Client: The target is a CarD family transcriptional regulator from Alkalihalobacterium, possibly one domain of it: MFQVGDEVVYPPYGAGFVSAIEEKCIQGKQEKYYVINLILDDLSVSLPLHRLSHKNIRSVMNFKELSYVFSSLVPVHTNIKMYPLHQKQKFYEKILLEGDIQLIAKILQALVQKKRESGLNQSEREIYSKYYNMIVSEIMIIKKLILQDAENLLYELCENK

The starting minibinder is: VLLYKIRIIYLDPAFSFRRLRRLMRRLRRRSRRSSGRSRRRRRFHIIVDPEGNVYFQEVEEEQ

Consultant: The structures and binding effects here are a model's predictions, presumably reasonable but not measured.

Client: What is your best estimate of whether H45N in the binder strengthens, weakens or preserves binding?

Consultant: Strengthens, by this estimate. The starting design has no reliable placement, whereas N45, on the binder's second strand, hydrogen-bonds to target S44 in a defined complex. The compact amide may suit that target strand better than a histidine ring. This becomes the running best.

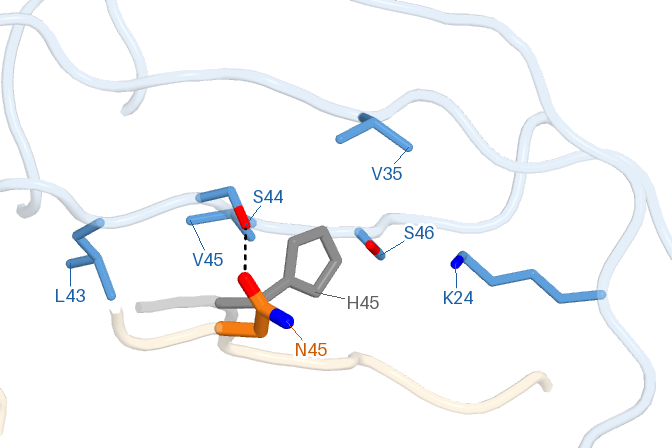
H45N near target S44, V45 and S46, with the old side chain gray, the new one orange and target residues blue. Dashes in these pictures mark polar contacts in a single prediction; the text follows the consensus of the predictions, so the two can differ.

Client: Would the R21M variant be a stronger or weaker candidate?

Consultant: Neither; it seems equivalent. This helix position gives up its salt bridge to target D41, and methionine finds no lasting partner. New contacts from binder F17 to target K130 and binder R41 to target D42 may compensate. The running best stays.

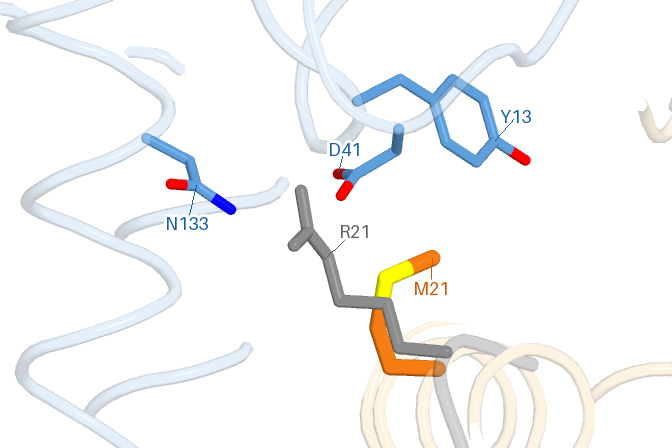
R21M with target Y13, D41 and N133.

Client: Does F17M/R43M favour binding or disfavour it?

Consultant: Neither, the prediction suggests. In the helix, F17 rests against target P12 and Y13, while methionine keeps only Y13. Strand position 43 grazes target D42 either way. Binder F44 loses its backbone bond to target D42, but binder R28 gains a salt bridge there. Neither replacement is kept.

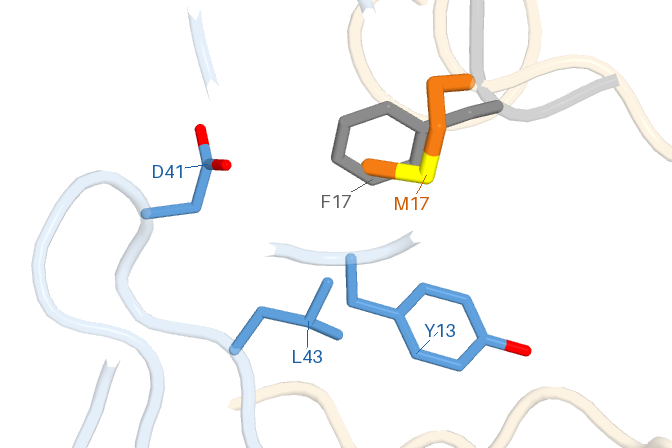
F17M near target Y13, D41 and L43, with the old binder laid onto the new pose.

Client: What is the expected binding outcome of R21M/N45T/I46V/V48I?

Consultant: Probably diminished binding, with no dependable complex, so all are dropped. In the running best, I46 nestles against target Y13, L43 and V45, and the backbones of I46 and V48 pair with the target strand at S44 and S46. Valine may underfill the hydrophobic patch, or threonine may substitute poorly for N45. R21M alone is tolerated, but the others cannot be separated here.

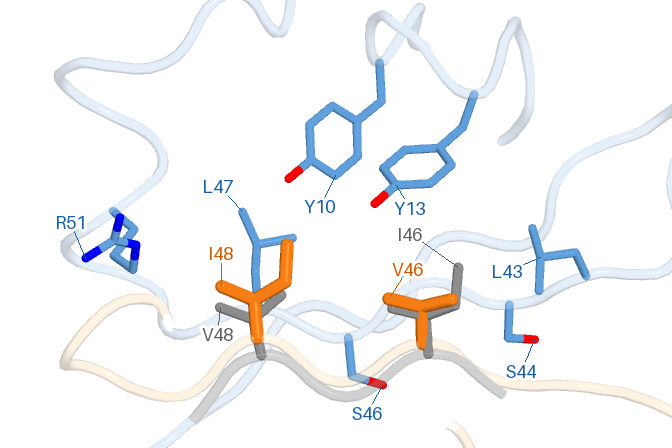
V48I and I46V near target Y10, Y13, L43, S44, S46 and L47.

Client: Suppose L20F/N45L/P50Q/N53F were present. Would this be a poorer binder?

Consultant: Yes, a poorer one is predicted, and its placement becomes uncertain. Leucine cannot make N45's side-chain hydrogen bond, and glutamine removes a rigid loop proline that lies against target K29 and E31. Either could matter, as could the added rings, although L20 only brushes target Y13 and N53 has no regular partner. The running best stands.

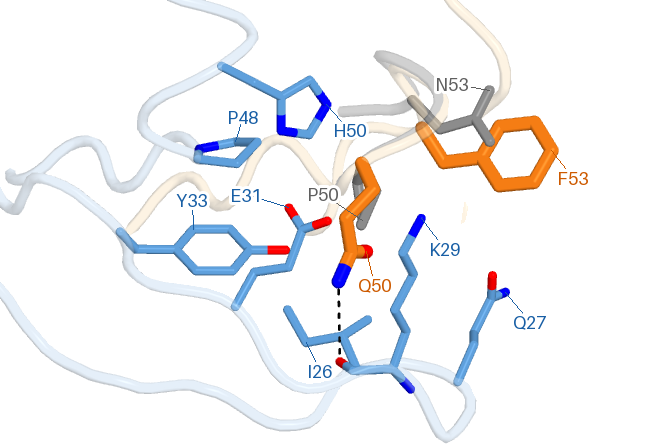
P50Q and N53F near target K29, E31, P48 and H50.

Client: Tell me what V48I alone does to affinity.

Consultant: It leaves predicted affinity about unchanged. Isoleucine preserves the backbone bond to target S46 and the contact with target L47, while losing target P48. Both branched side chains apparently suit this strand position. The running best keeps valine.

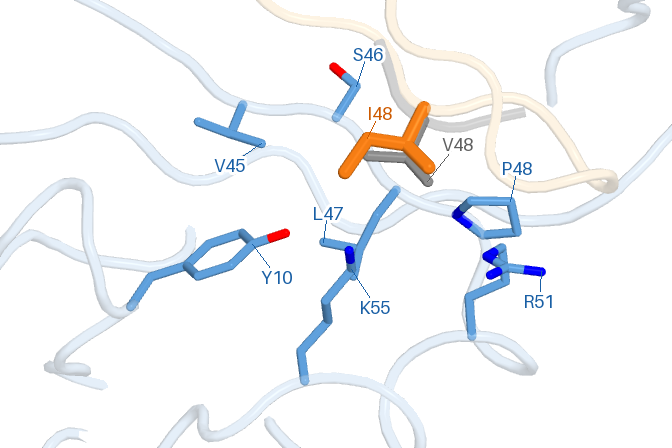
V48I near target S46, L47 and P48.

Client: Do you estimate that F17A/N45K strengthens, weakens or preserves binding?

Consultant: Weakens, by this estimate, leaving no trustworthy placement. Alanine removes the ring covering target P12 and Y13, and lysine puts a long, charged chain where N45 bonds to target S44. Every variant so far that replaces N45 loses its placement, but each carries other changes too. Both replacements are discarded.

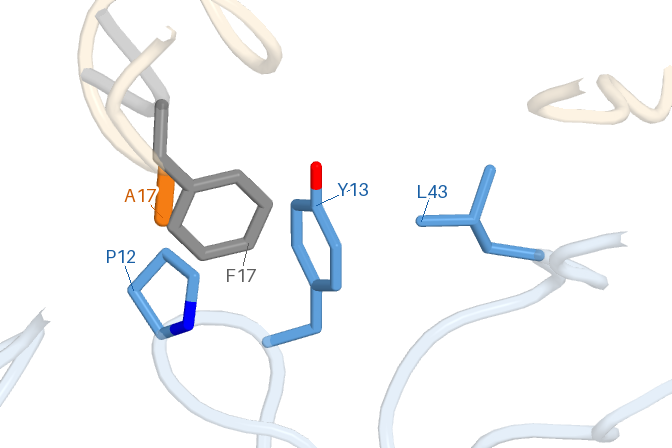
F17A with target P12, Y13 and L43.

Client: Would S16A/R42Q/V48I make a stronger or weaker candidate?

Consultant: Stronger, it seems, and it becomes the running best. Position 16 stays off the target, 42 still skims target D42, and I48 retains its strand pairing. Binder P50 gains contact with target P48, while binder R18 loses both a salt bridge to target E126 and an unfavourable approach to target K130. Since V48I alone is neutral, the other replacements probably contribute, perhaps through alanine's preference for helices.

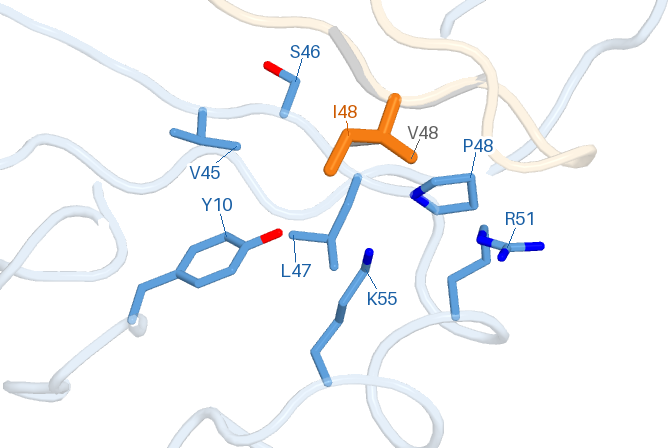
V48I near target Y10, S46, L47 and P48.

Client: Does R21M/D49T favour or disfavour binding?

Consultant: Favours it, in the prediction. M21 trades the salt bridge with target D41 for contact with target Y13. D49 only skirts target I26 and its neighbours, whereas T49 settles against I26, plausibly helped by its methyl group and lack of charge. Binder I47 gains target K24, Y33 and S46, though N45's hydrogen bond goes. R21M is neutral on the earlier background, so the gain may depend on D49T or the new context. Both carry forward.

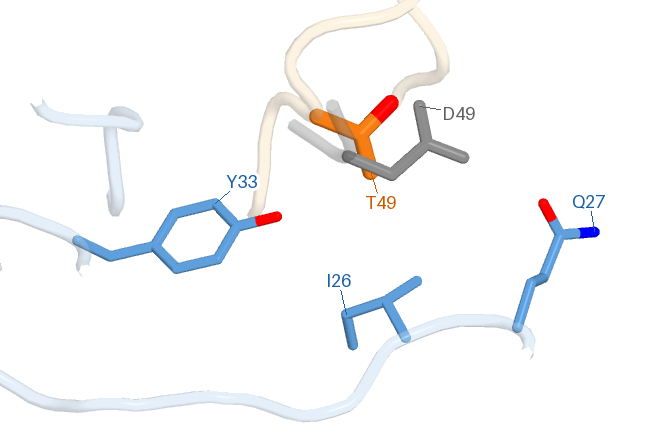
D49T with target I26, Q27 and Y33.

Client: What binding outcome do you expect from I47L/T49I?

Consultant: Probably diminished binding. L47 keeps target Y33 and S46 and exchanges K24 for I26, but I49 makes only glancing contacts. Binder Y55 leaves target I26 and Q27, and binder M21 leaves target Y13. Renewed hydrogen bonds from N45 do not rescue it. The reshaped strand side chains may fit less well around target I26, so the running best stays.

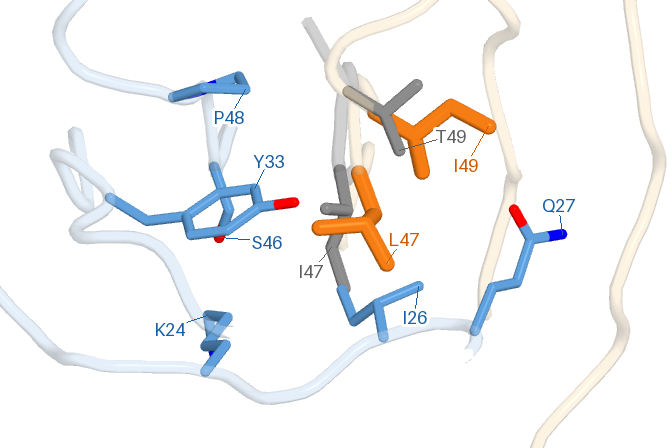
I47L and T49I near target K24, I26, Q27 and Y33.

Client: Suppose Y4R were present. Would the binder be poorer?

Consultant: No, it is predicted to be about as good. Neither side chain at this loop position engages the target. Elsewhere, gains and losses seem to balance: N45 bonds to target S44 again, while binder I47 loses target K24 and Y33. It is not adopted.

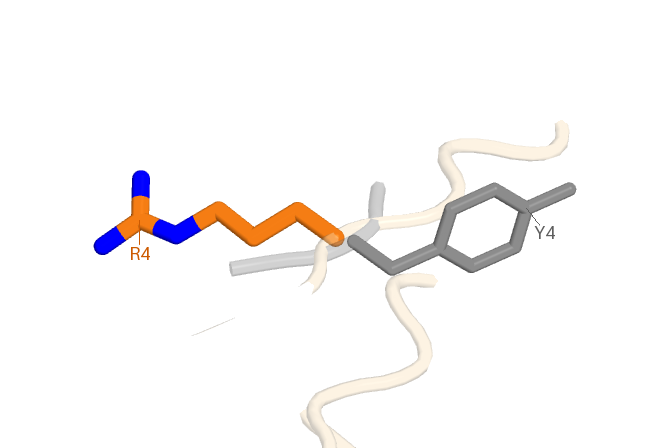
Y4R, with no target residue close enough to draw.

Client: What does Y10S/L20I do to affinity?

Consultant: Raises it, by the prediction, giving a new running best. Binder position 10, on the first strand, is off the interface with either residue, and helix position 20 still just brushes target Y13. Binder R28 gains a salt bridge to target D41 and N45 regains target S44, while binder Y55 loses target Q27. The effect looks indirect, and neither replacement can be credited alone.

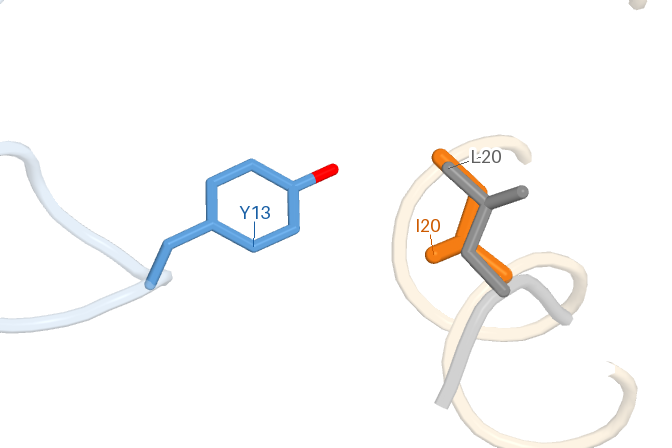
L20I beside target Y13.

Client: By your estimate, does L3R strengthen, weaken or preserve binding?

Consultant: Preserves it, by this estimate. This loop position has no persistent partner as leucine or arginine. Binder P50 picks up target R51 without evident benefit, and the running best is unchanged.

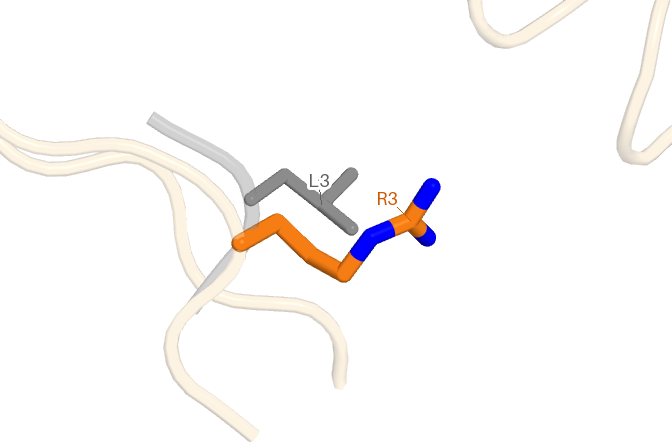
L3R, with no target residue close enough to draw.

Client: Would I6L/I8Y/A14E/V54F be a stronger or weaker candidate?

Consultant: Stronger, it seems, and all carry forward. A14 hardly reaches the target helix, while E14 lies against target L97, though uncomfortably near the negative target E93. Binder F17 gains contact with E93, and binder Y55 recovers target Q27. L6 and F54 graze target I26 and Y13 respectively, position 8 stays clear, and N45's hydrogen bond disappears. Broader contact may outweigh the repulsion, but no replacement is isolated.

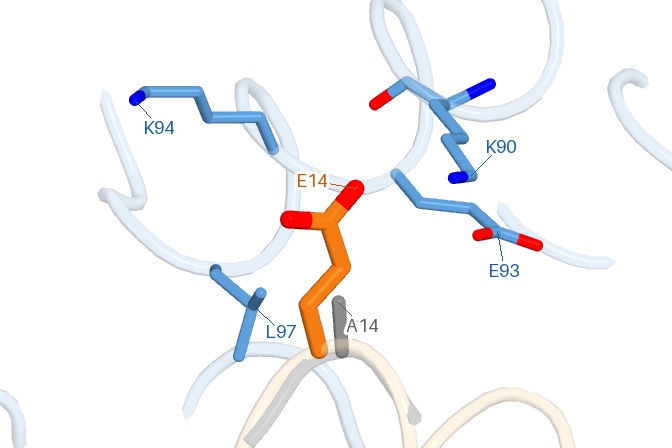
A14E with target K90, E93, K94 and L97.

Client: On this background, does Y4R favour or disfavour binding?

Consultant: Neither, it seems. Position 4 again stays away from the target, and binder T49 loses target I26 at no clear predicted cost. Tyrosine remains.

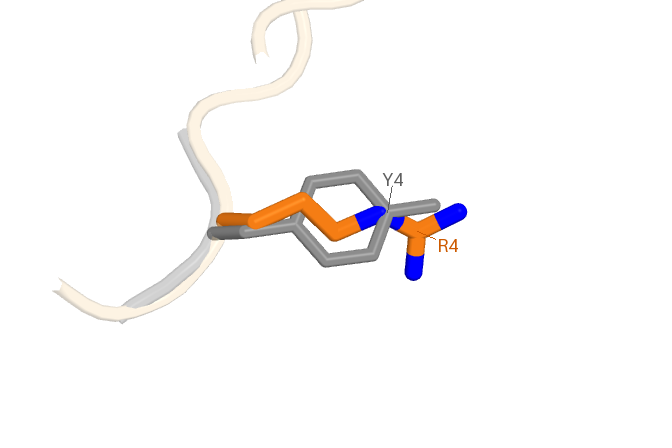
Y4R, with no target residue close enough to draw.

Client: What is the expected binding outcome of S31A?

Consultant: Probably unchanged binding. Neither serine nor alanine at this helix position engages the target, and other contacts hold. The running best keeps serine.

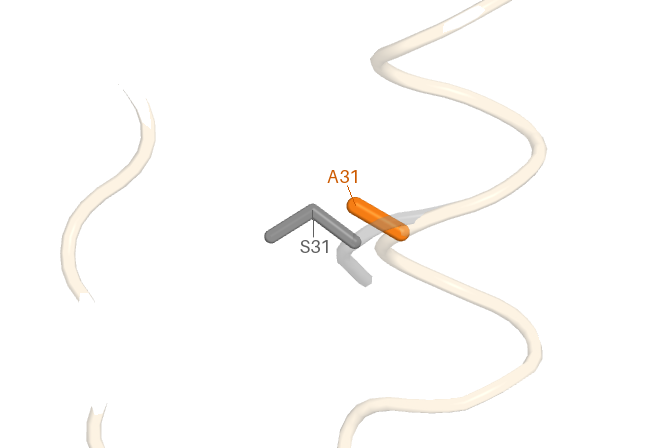
S31A, with no target residue close enough to draw.

Client: Suppose E14S/I46W were present. Would the binder be poorer?

Consultant: Yes, far poorer by the prediction, so neither is kept. Serine removes the charge conflict and touches target E93, but gives up target L97. W46 retains the backbone pairing and contacts with target Y13, L43 and V45. However, binder F17 loses target E93 and L96, and binder M21 loses target Y13. The bulky tryptophan may wedge the binder helix away, although the shortened side chain at 14 could share the blame.

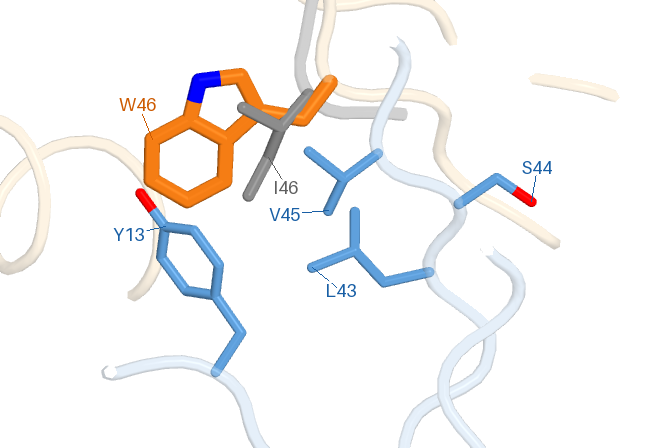
I46W with target Y13, L43, S44 and V45.

Client: Tell me what S31A/Q57E/E60I does to affinity.

Consultant: It leaves predicted affinity about the same. These helix and third-strand positions are off the interface before and after. Binder D12 gains a salt bridge to target K55, and binder E14 exchanges its approach to target E93 for a hydrogen bond to target Y10. Binder F17 and I48 lose target E93 and Y10 respectively, perhaps cancelling the gains. The running best stands.

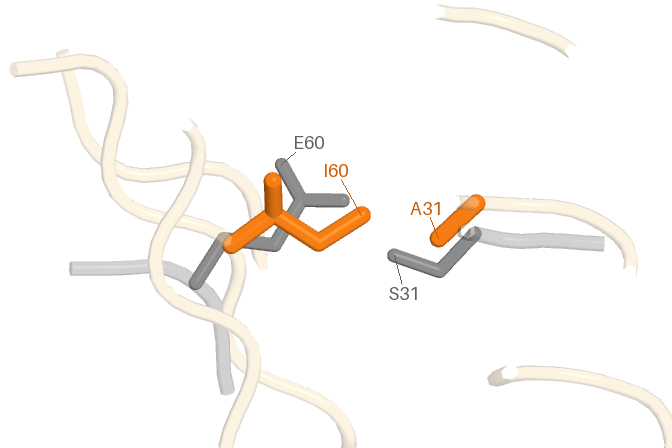
S31A and E60I, with no target residue close enough to draw.

Client: Which design is best overall?

Consultant: The one combining H45N, S16A/R42Q/V48I, R21M/D49T, Y10S/L20I and I6L/I8Y/A14E/V54F. It is predicted to bind far better than the start, with a confidently modelled interface.

Its sequence is: VLLYKLRYISLDPEFAFRRIMRLMRRLRRRSRRSSGRSRRRQRFNIIITPEGNFYFQEVEEEQ

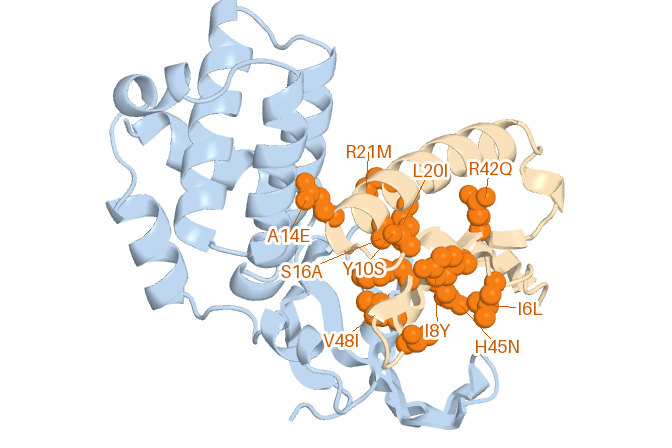
The final complex, with the target pale blue, the binder pale orange and side chains that differ from the start as orange spheres.

Client: What does this target want from a binder?

Consultant: The predictions favour a strand pairing through binder F44, I46 and I48 with the target backbone at D42, S44 and S46. It carries medium-sized, branched hydrophobic side chains: I46 against target Y13, L43 and V45, I47 against target I26, Y33 and S46, and I48 against target Y10 and L47. The smaller T49 meets target I26. Asparagine is favoured over histidine at 45, although its hydrogen bond comes and goes.

The binder helix supplies more hydrophobic cover, with F17 over target P12, Y13 and L96, M21 on target Y13, and M24 on target L43. Binder E14 reaches target L97. Around these, binder R18, R28 and E51 form salt bridges with target E93, D41 and K29 respectively, while binder P50 meets target E31 and P48, and binder Y55 bonds to target Q27.

The predictions argue most strongly against tryptophan at 46 combined with serine at 14. They also discourage I47L/T49I and the combinations that replace N45, shrink F17 to alanine or remove P50, though individual blame remains uncertain. The replacements tried at binder positions 3, 4, 31, 57 and 60 bring little predicted change.